# Minibinder replacements on a strand-and-loop face of 2-isopropylmalate synthase

Target, 2-isopropylmalate synthase from Pasteurellaceae (possibly a single domain): MFDYDLEALAFIDMQQGDEDRLVLDKLSAHSTKEYPATAFVQLQLDGEKLSTSSIGGNGPVDAVYNAILNLTGLNIKMSHYHLTAKGEGAEALGQVDIVVEHEGRKFHGVGLATDIVESSALALVHAINAIYRAHRVADIKHYKAVGA

Starting binder, 79 residues: SEEEEEEAEEEEEIRVMAELAKKMLEEFRKEFSGEFLEELEKAFEELMKNKNASADEFFERFKKFDKKFHELFRRAKAQ

Predicted starting complex, target first:
């Protein structure tokens, strides 16, 4: 066994960390019946603040979804969206569960907040982080196959 | 430096909101004129007037502009 190979494998394993790459910072979305929704979203990707926006879609959740897609550039198709109330009264939380498809695979996202638009954004961010995690695993397999 | 990166990130944050607001104003202009457009133009000038605003301050003003845009668009359509 060669020390070089052990160092390369250790380096790859360190980069497989479970840290979320994408974090939601700021969110604003508005819509009316007469005009498509508008959204502004600020995210952090690997600690770098990135800002994106959108006009369009069928309501505030769709506008936020479009804004985040402008940032990620990922080809993502939503296949399931489910909302569940958690708790009672005015402080009840909305839990949004989504399933998205990316490159023939399904990824689950969960978001929890008092505001449904925020819960939806968090769910999408969660699903995108799962996609990024899958990309890291694929990259490690490529590194090992090519010359580690 | 981290300070230079943070300043660039804040400038880009403001730029994205300002460009969205400009796009919204232009879409309003394509369809409407008169006092509703004048009111929206005033709201846009209020948003843009302070060059030294922090990104957080600008964000609060942007939310007001966005809300005003949707209100005015609805009212203009009702005429």
């Amino acid at each position: 066994m060669f020390d070089y190979d052990l160092e390369a494998l250790a380096f790859i394993d360190m980069q497989q960390g479970d840290e979320d790459r994408l974090v939601l910072d700021k969110l604003s979305a508005h819509s009316t019946k007469e005009y498509p929704a508008t959204a502004f979203v600020q995210l952090q990707l690997d600690g770098e603040k990135l800002s994106t926006s959108s006009i369009g879609g069928n309501g505030p959740v769709d506008a936020v979804y479009n804004a985040i897609l402008n940032l990620t550039g990922l080809n993502i198709k939503m296949s399931h969206y489910h909302l569940t109330a958690k708790g009672e009264g005015a402080e009840a939380l909305g839990q949004v569960d989504i399933v998205v498809e990316h490159e023939g695979r399904k990824f689950h996202g969960v978001g929890l907040a008092t505001d449904i638009v925020e819960s939806s954004a968090l769910a999408l961010v969660h699903a995108i982080n799962a996609i990024y995690r899958a990309h890291r695993v694929a990259d490690i397999k490529h590194y090992k196959a090519v010359g580690a | 430096s981290e300070e230079e990166e943070e300043e660039a990130e804040e400038e880009e944050e403001i730029r994205v909101m300002a460009e969205l607001a400009k796009k919204m104003l232009e879409e309003f202009r394509k369809e409407f004129s008169g006092e509703f457009l004048e009111e929206l133009e005033k709201a846009f000038e209020e948003l843009m007037k302070n060059k030294n605003a922090s990104a957080d301050e600008f964000f609060e003003r942007f939310k007001k502009f966005d809300k005003k845009f949707h209100e005015l668009f609805r009212r203009a359509k009702a005429q």

The target's site combines strands, which carry K26, S28, H30, T38, F40 and I55, with a loop running from S31 to A37. The binder meets it with helix 1 (including E13, L20 and E27) and helix 3 (including F59, D66 and H70). All structures and outcomes here are computed predictions, not measurements. Each mutant is built on the running best, initially the starting binder, and compared with it.

## E27→Y

Q: How does binder replacement E27→Y fare?

A: It ranks worse and is dropped. Glutamate hydrogen-bonds to target Y35, whereas tyrosine only lies against target Y35 and P36. Binder K63 and R74 also lose contact. The ring apparently does not repay these losses.

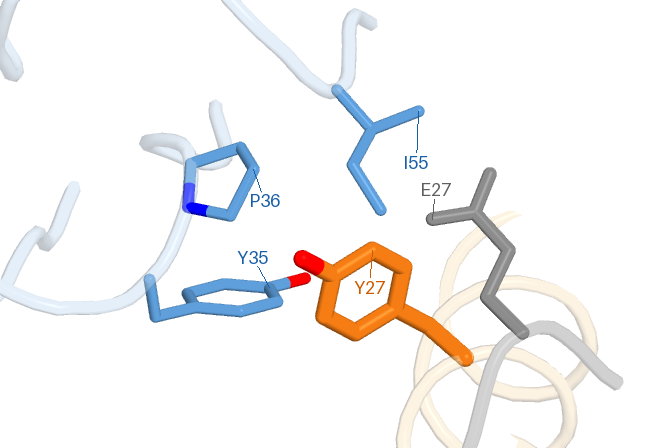
E27→Y near target Y35, P36 and I55, with the old side chain gray, the new one orange and target residues blue. Each close-up shows one of several predicted models, with close polar atoms joined by dashes; a bond that most other predictions lack is treated as absent in the text.

## H70→Y

Q: What does H70→Y do in helix 3?

A: The mutant ranks worse and is not kept. Like histidine, tyrosine rests against target H30, S31, T32 and Y35, hydrogen-bonding to T38 and the H30 backbone. The cost may lie nearby: binder D66 loses its bond to target T38, and binder K63 and R74 lose contact.

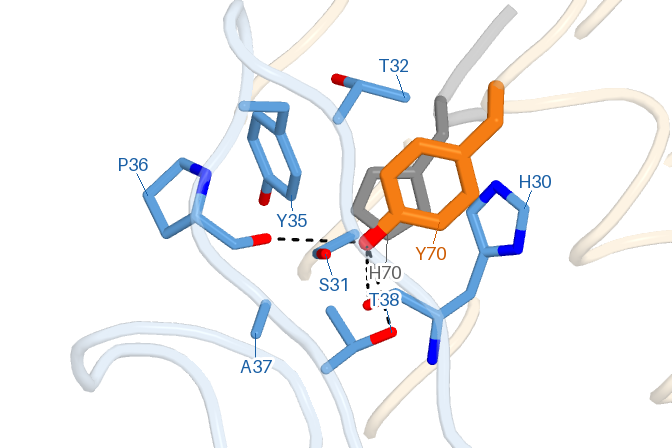
H70→Y among target H30, T32, Y35 and T38.

## H70→N

Q: What about H70→N?

A: This ranks far worse and is discarded. The complex cannot be modelled reliably. Asparagine can hydrogen-bond, but probably lacks the ring surface to fill the space between target H30 and Y35.

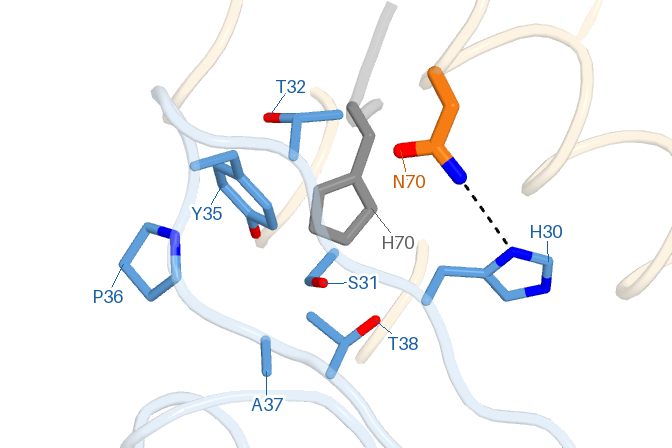
H70→N beside target H30, Y35 and T38.

## E13→L/K63→T

Q: How does the pair E13→L/K63→T compare?

A: It ranks far worse, so neither replacement stays. Binder E13 had a salt bridge to target K26 and a hydrogen bond to Q42, while binder K63 touched target S28. The new arrangement is uncertain, and blame cannot be divided.

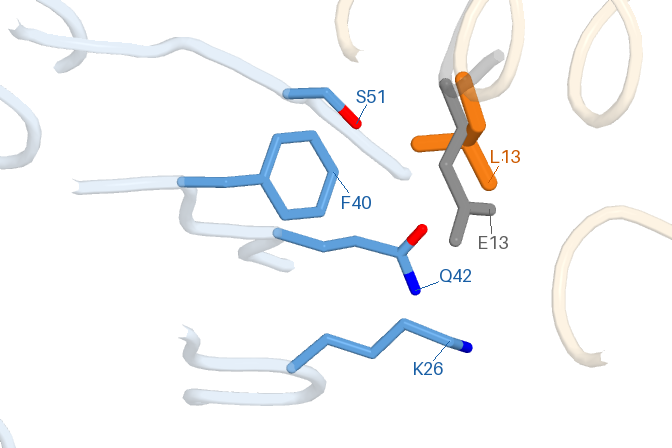
E13→L near target K26, F40, Q42 and S51.

## E13→A

Q: What follows from E13→A?

A: It ranks better and becomes the running best. Alanine gives up the salt bridge to target K26 and the bond to Q42, merely grazing target F40, Q42 and S51. Those polar links are evidently dispensable, and a small side chain may let helix 1 sit more comfortably on the strands.

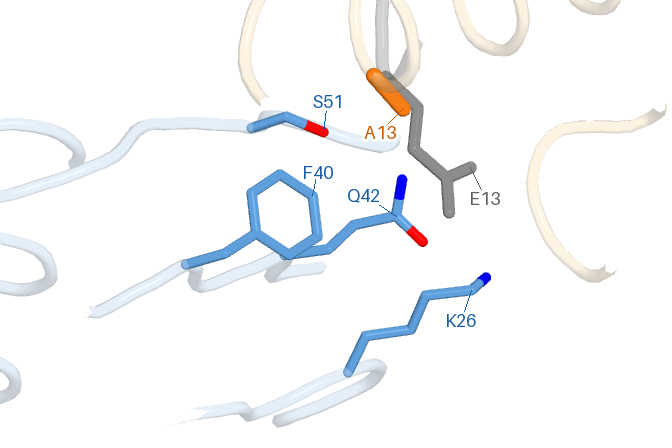
E13→A facing target K26, F40, Q42 and S51.

## D66→Y

Q: Where does D66→Y rank?

A: Far worse, and it is set aside. Aspartate hydrogen-bonds to target H30 and T38, but the mutant has no dependable placement. Tyrosine may be too long for this spot.

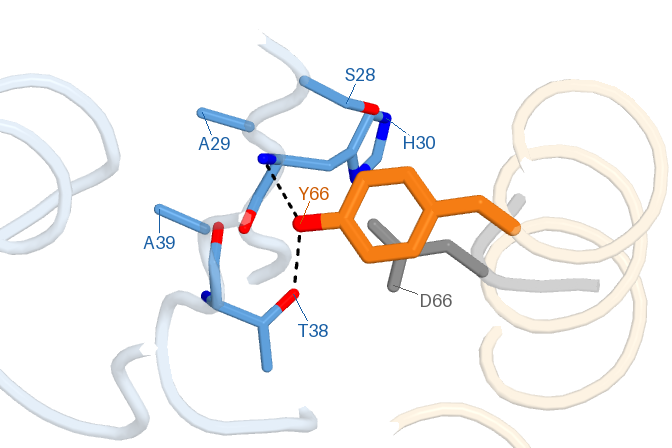
D66→Y beside target S28, H30 and T38.

## H70→Y/R74→P

Q: What happens with H70→Y/R74→P?

A: The pair ranks better and joins A13 in the running best. Y70 retains histidine's contacts and adds hydrogen bonds to the backbone of target P36 and T38. Arginine touched target E34, and proline touches T32 as well. Binder L20, E27 and F62 gain contacts, while M24, K63 and D66 lose some.

Proline may reshape the helix end to suit the target loop. However, H70→Y alone was tested before A13 was present, so proline cannot take sole credit.

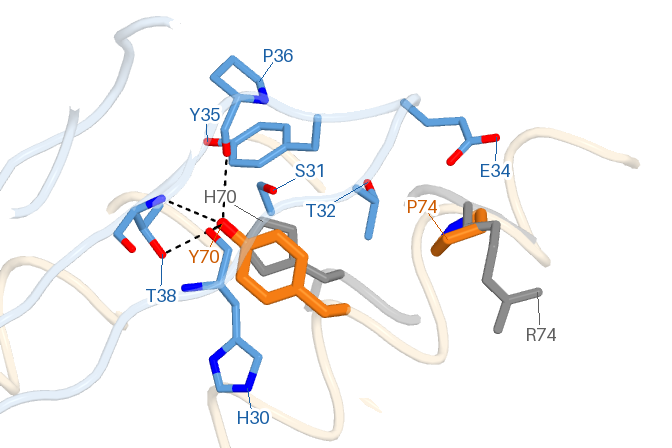
H70→Y/R74→P against target H30, T32, E34, Y35, P36 and T38.

## E10→D

Q: Does E10→D alter the ranking?

A: It ranks about the same, and E10 stays. Both acids only brush target K49, which may be why side-chain length matters little here.

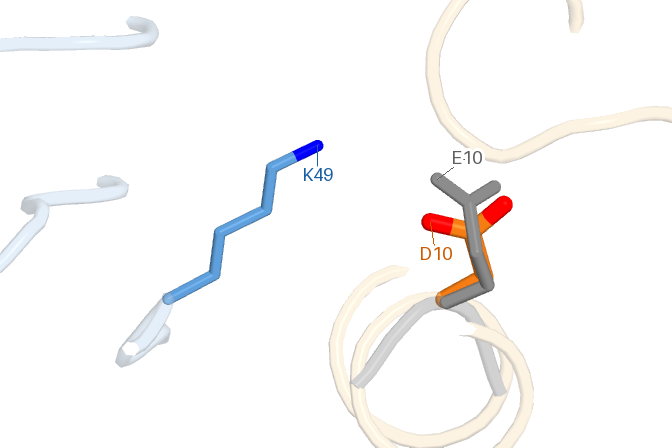
E10→D near target K49.

## L20→I

Q: How does L20→I fare in helix 1?

A: The mutant ranks far worse and is dropped. Both isomers meet target T38, S53 and I55, and binder M24 even regains target T38. The contacts do not explain the result, though isoleucine's branch near the backbone may fit the helix less well.

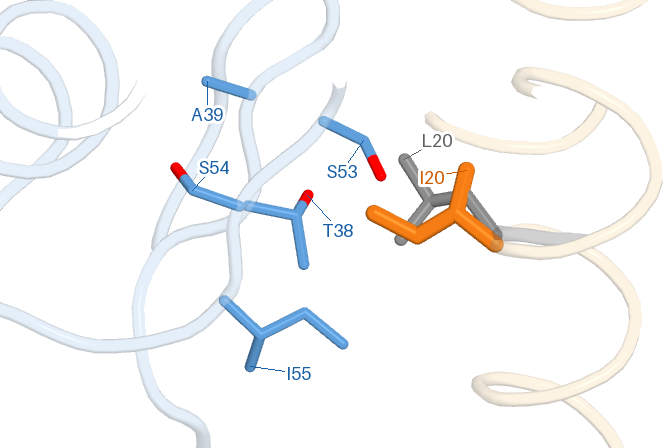
L20→I over target T38, S53 and I55.

## Y70→N/F73→L

Q: What is the effect of Y70→N/F73→L?

A: It ranks far worse and is not adopted. Both binder rings lay against target Y35, with F73 also meeting target E34. No trustworthy complex emerges without them, and their separate roles are unresolved by this pair.

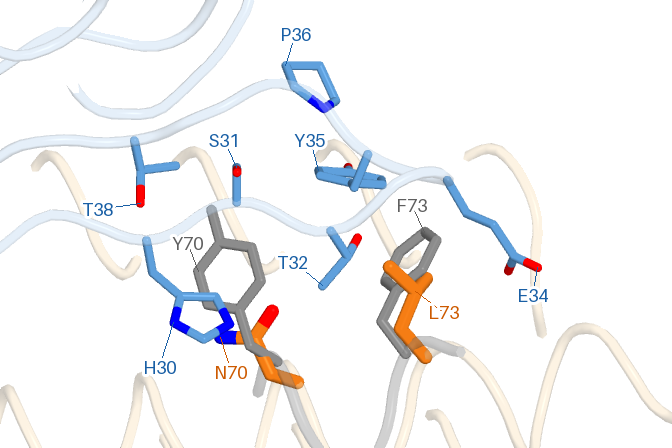
Y70→N/F73→L near target H30, E34, Y35 and T38.

## Y70→N

Q: And Y70→N by itself?

A: This ranks far worse, so tyrosine remains. Asparagine touches target H30 and T32, but loses S31, Y35 and tyrosine's hydrogen bonds. Binder F62 leaves target F40, and binder P74 leaves target E34. A ring at position 70 seems to support the wider interface.

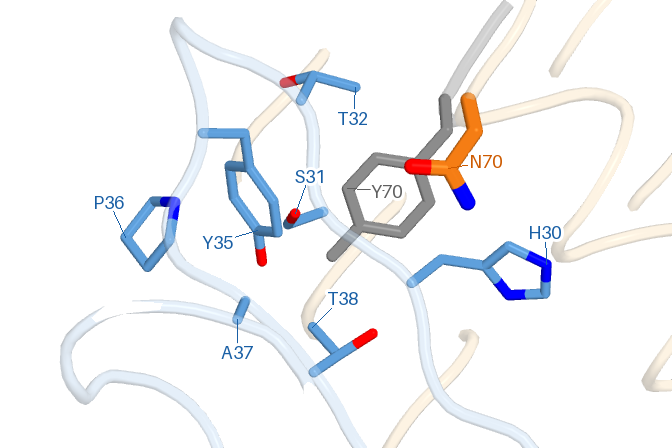
Y70→N among target H30, T32, Y35 and T38.

## F62→V/D66→N

Q: How does F62→V/D66→N compare?

A: It ranks far worse and is abandoned, with its placement uncertain. Binder F62 leaned on target F40, and binder D66 hydrogen-bonded to target H30. Losing the ring, the charge or both could be responsible.

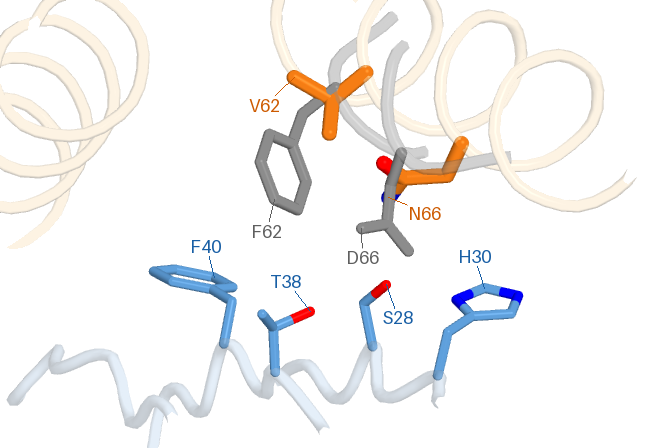
F62→V/D66→N, laid onto the earlier design's pose, near target S28, H30, T38 and F40.

## K63→Y

Q: What comes of K63→Y?

A: A far worse ranking leaves lysine in place. It only skims target S28, so lost contact is an unlikely explanation. A rigid ring might crowd the strand, but the modelled complex is too doubtful to tell.

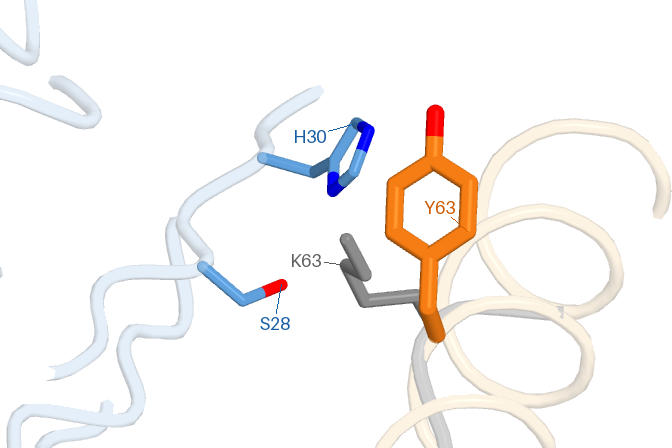
K63→Y, laid onto the earlier design's pose, near target S28 and H30.

## A13→F/K77→E

Q: Where does A13→F/K77→E stand?

A: It ranks far worse and is rejected, yielding no reliable arrangement. Phenylalanine may crowd target F40 and Q42, which alanine grazed. Glutamate may repel target E34, which lysine touched. Neither effect is isolated.

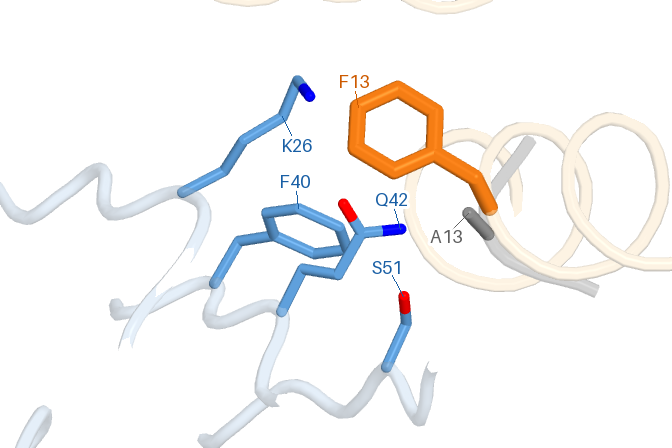
A13→F facing target K26, F40, Q42 and S51.

## E27→Y/F73→Y

Q: What does E27→Y/F73→Y do?

A: The pair ranks far worse and is left behind. Position 27 keeps target Y35 and adds P36, while position 73 keeps target E34 and Y35. Binder M24 gains target T38, but binder P74 loses target E34. These shifts hardly explain so large a drop, although E27→Y was also unfavorable alone.

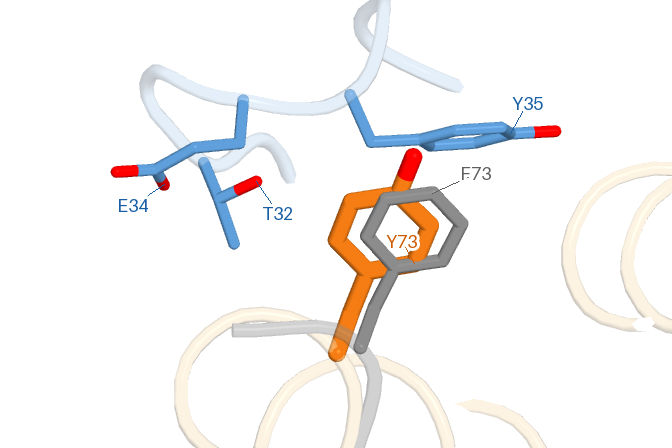
F73→Y beside target T32, E34 and Y35.

## F59→L

Q: How does F59→L turn out?

A: It ranks far worse, and phenylalanine stays. The ring spans target K26, L27, S28 and F40, whereas leucine reaches only K26 and F40. Binder F62 also loses target F40, suggesting that this flat patch needs a broad ring to hold the neighboring contacts together.

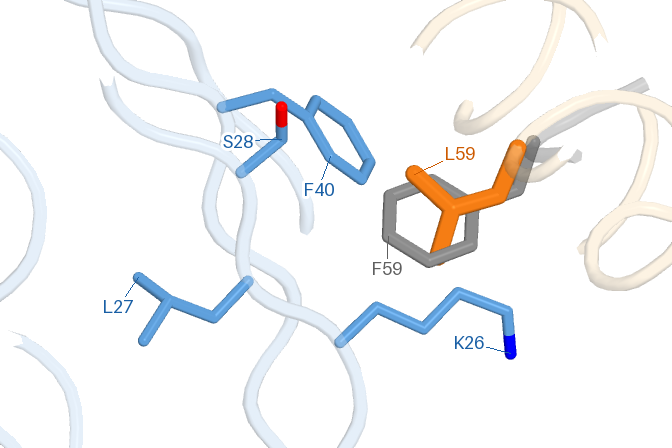
F59→L over target K26, L27, S28 and F40.

## D66→H

Q: What is the result of D66→H?

A: The mutant ranks better and becomes the running best. Aspartate touched and hydrogen-bonded to target H30. Histidine lies along target S28, A29 and H30 and hydrogen-bonds to S28 and T38. Binder F62 gains target S28 and binder K67 gains target H30, although binder F59 loses S28 and binder Y70 loses its bond to the H30 backbone. A compact polar ring seems to bridge these strands where the longer tyrosine may not fit.

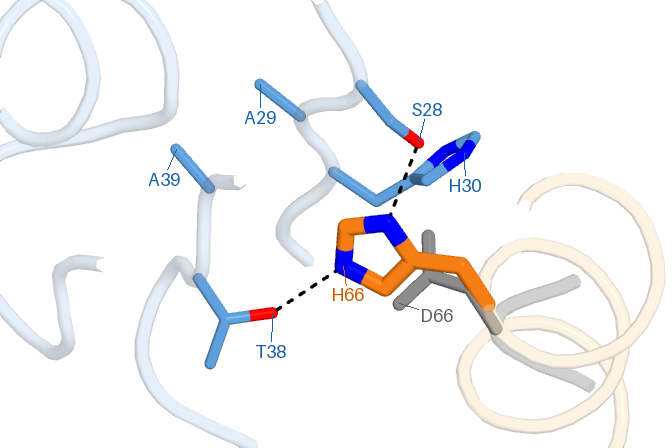
D66→H against target S28, A29, H30 and T38.

## The final design

The overall best carries E13→A/D66→H/H70→Y/R74→P. It ranks far better than the start, with a confidently predicted interface.

Final binder: SEEEEEEAEEEEAIRVMAELAKKMLEEFRKEFSGEFLEELEKAFEELMKNKNASADEFFERFKKFHKKFYELFPRAKAQ

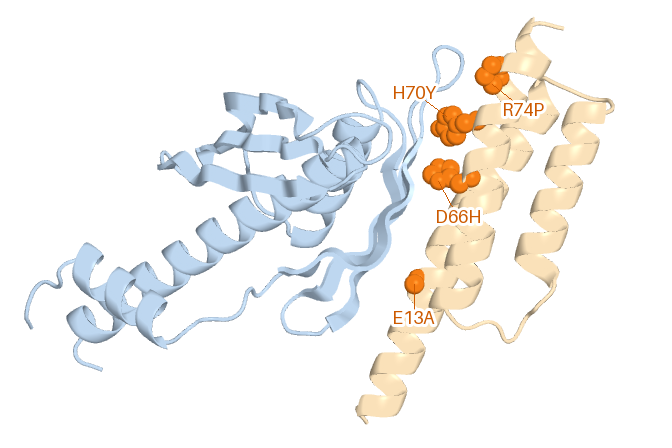
The whole final complex, with the target pale blue, the binder pale orange and side chains that differ from the start as orange spheres.

## What this target wants

On the strands, the predictions favor a nonpolar surface of specific shape: binder F59 and F62 around target F40, and leucine at binder 20 over target T38, S53 and I55. Binder V16 and M17 also cover target F40, and binder D56 forms a salt bridge with target K26, though these positions were not varied. Alanine is favored at binder 13.

Toward the loop, the predictions favor rings that also hydrogen-bond: histidine at binder 66 for target S28 and T38, and tyrosine at binder 70 for the surface from target H30 to T38, the latter alongside binder A13 and P74. Binder F69 and F73 flank target Y35, and binder K77 meets target E34.

The predictions argue against asparagine at binder 70, leucine at 59, isoleucine at 20 and tyrosine at 27, 63 or 66. Bulk at binder 13 and an acid at 77 are suspect, but were tested only alongside other replacements.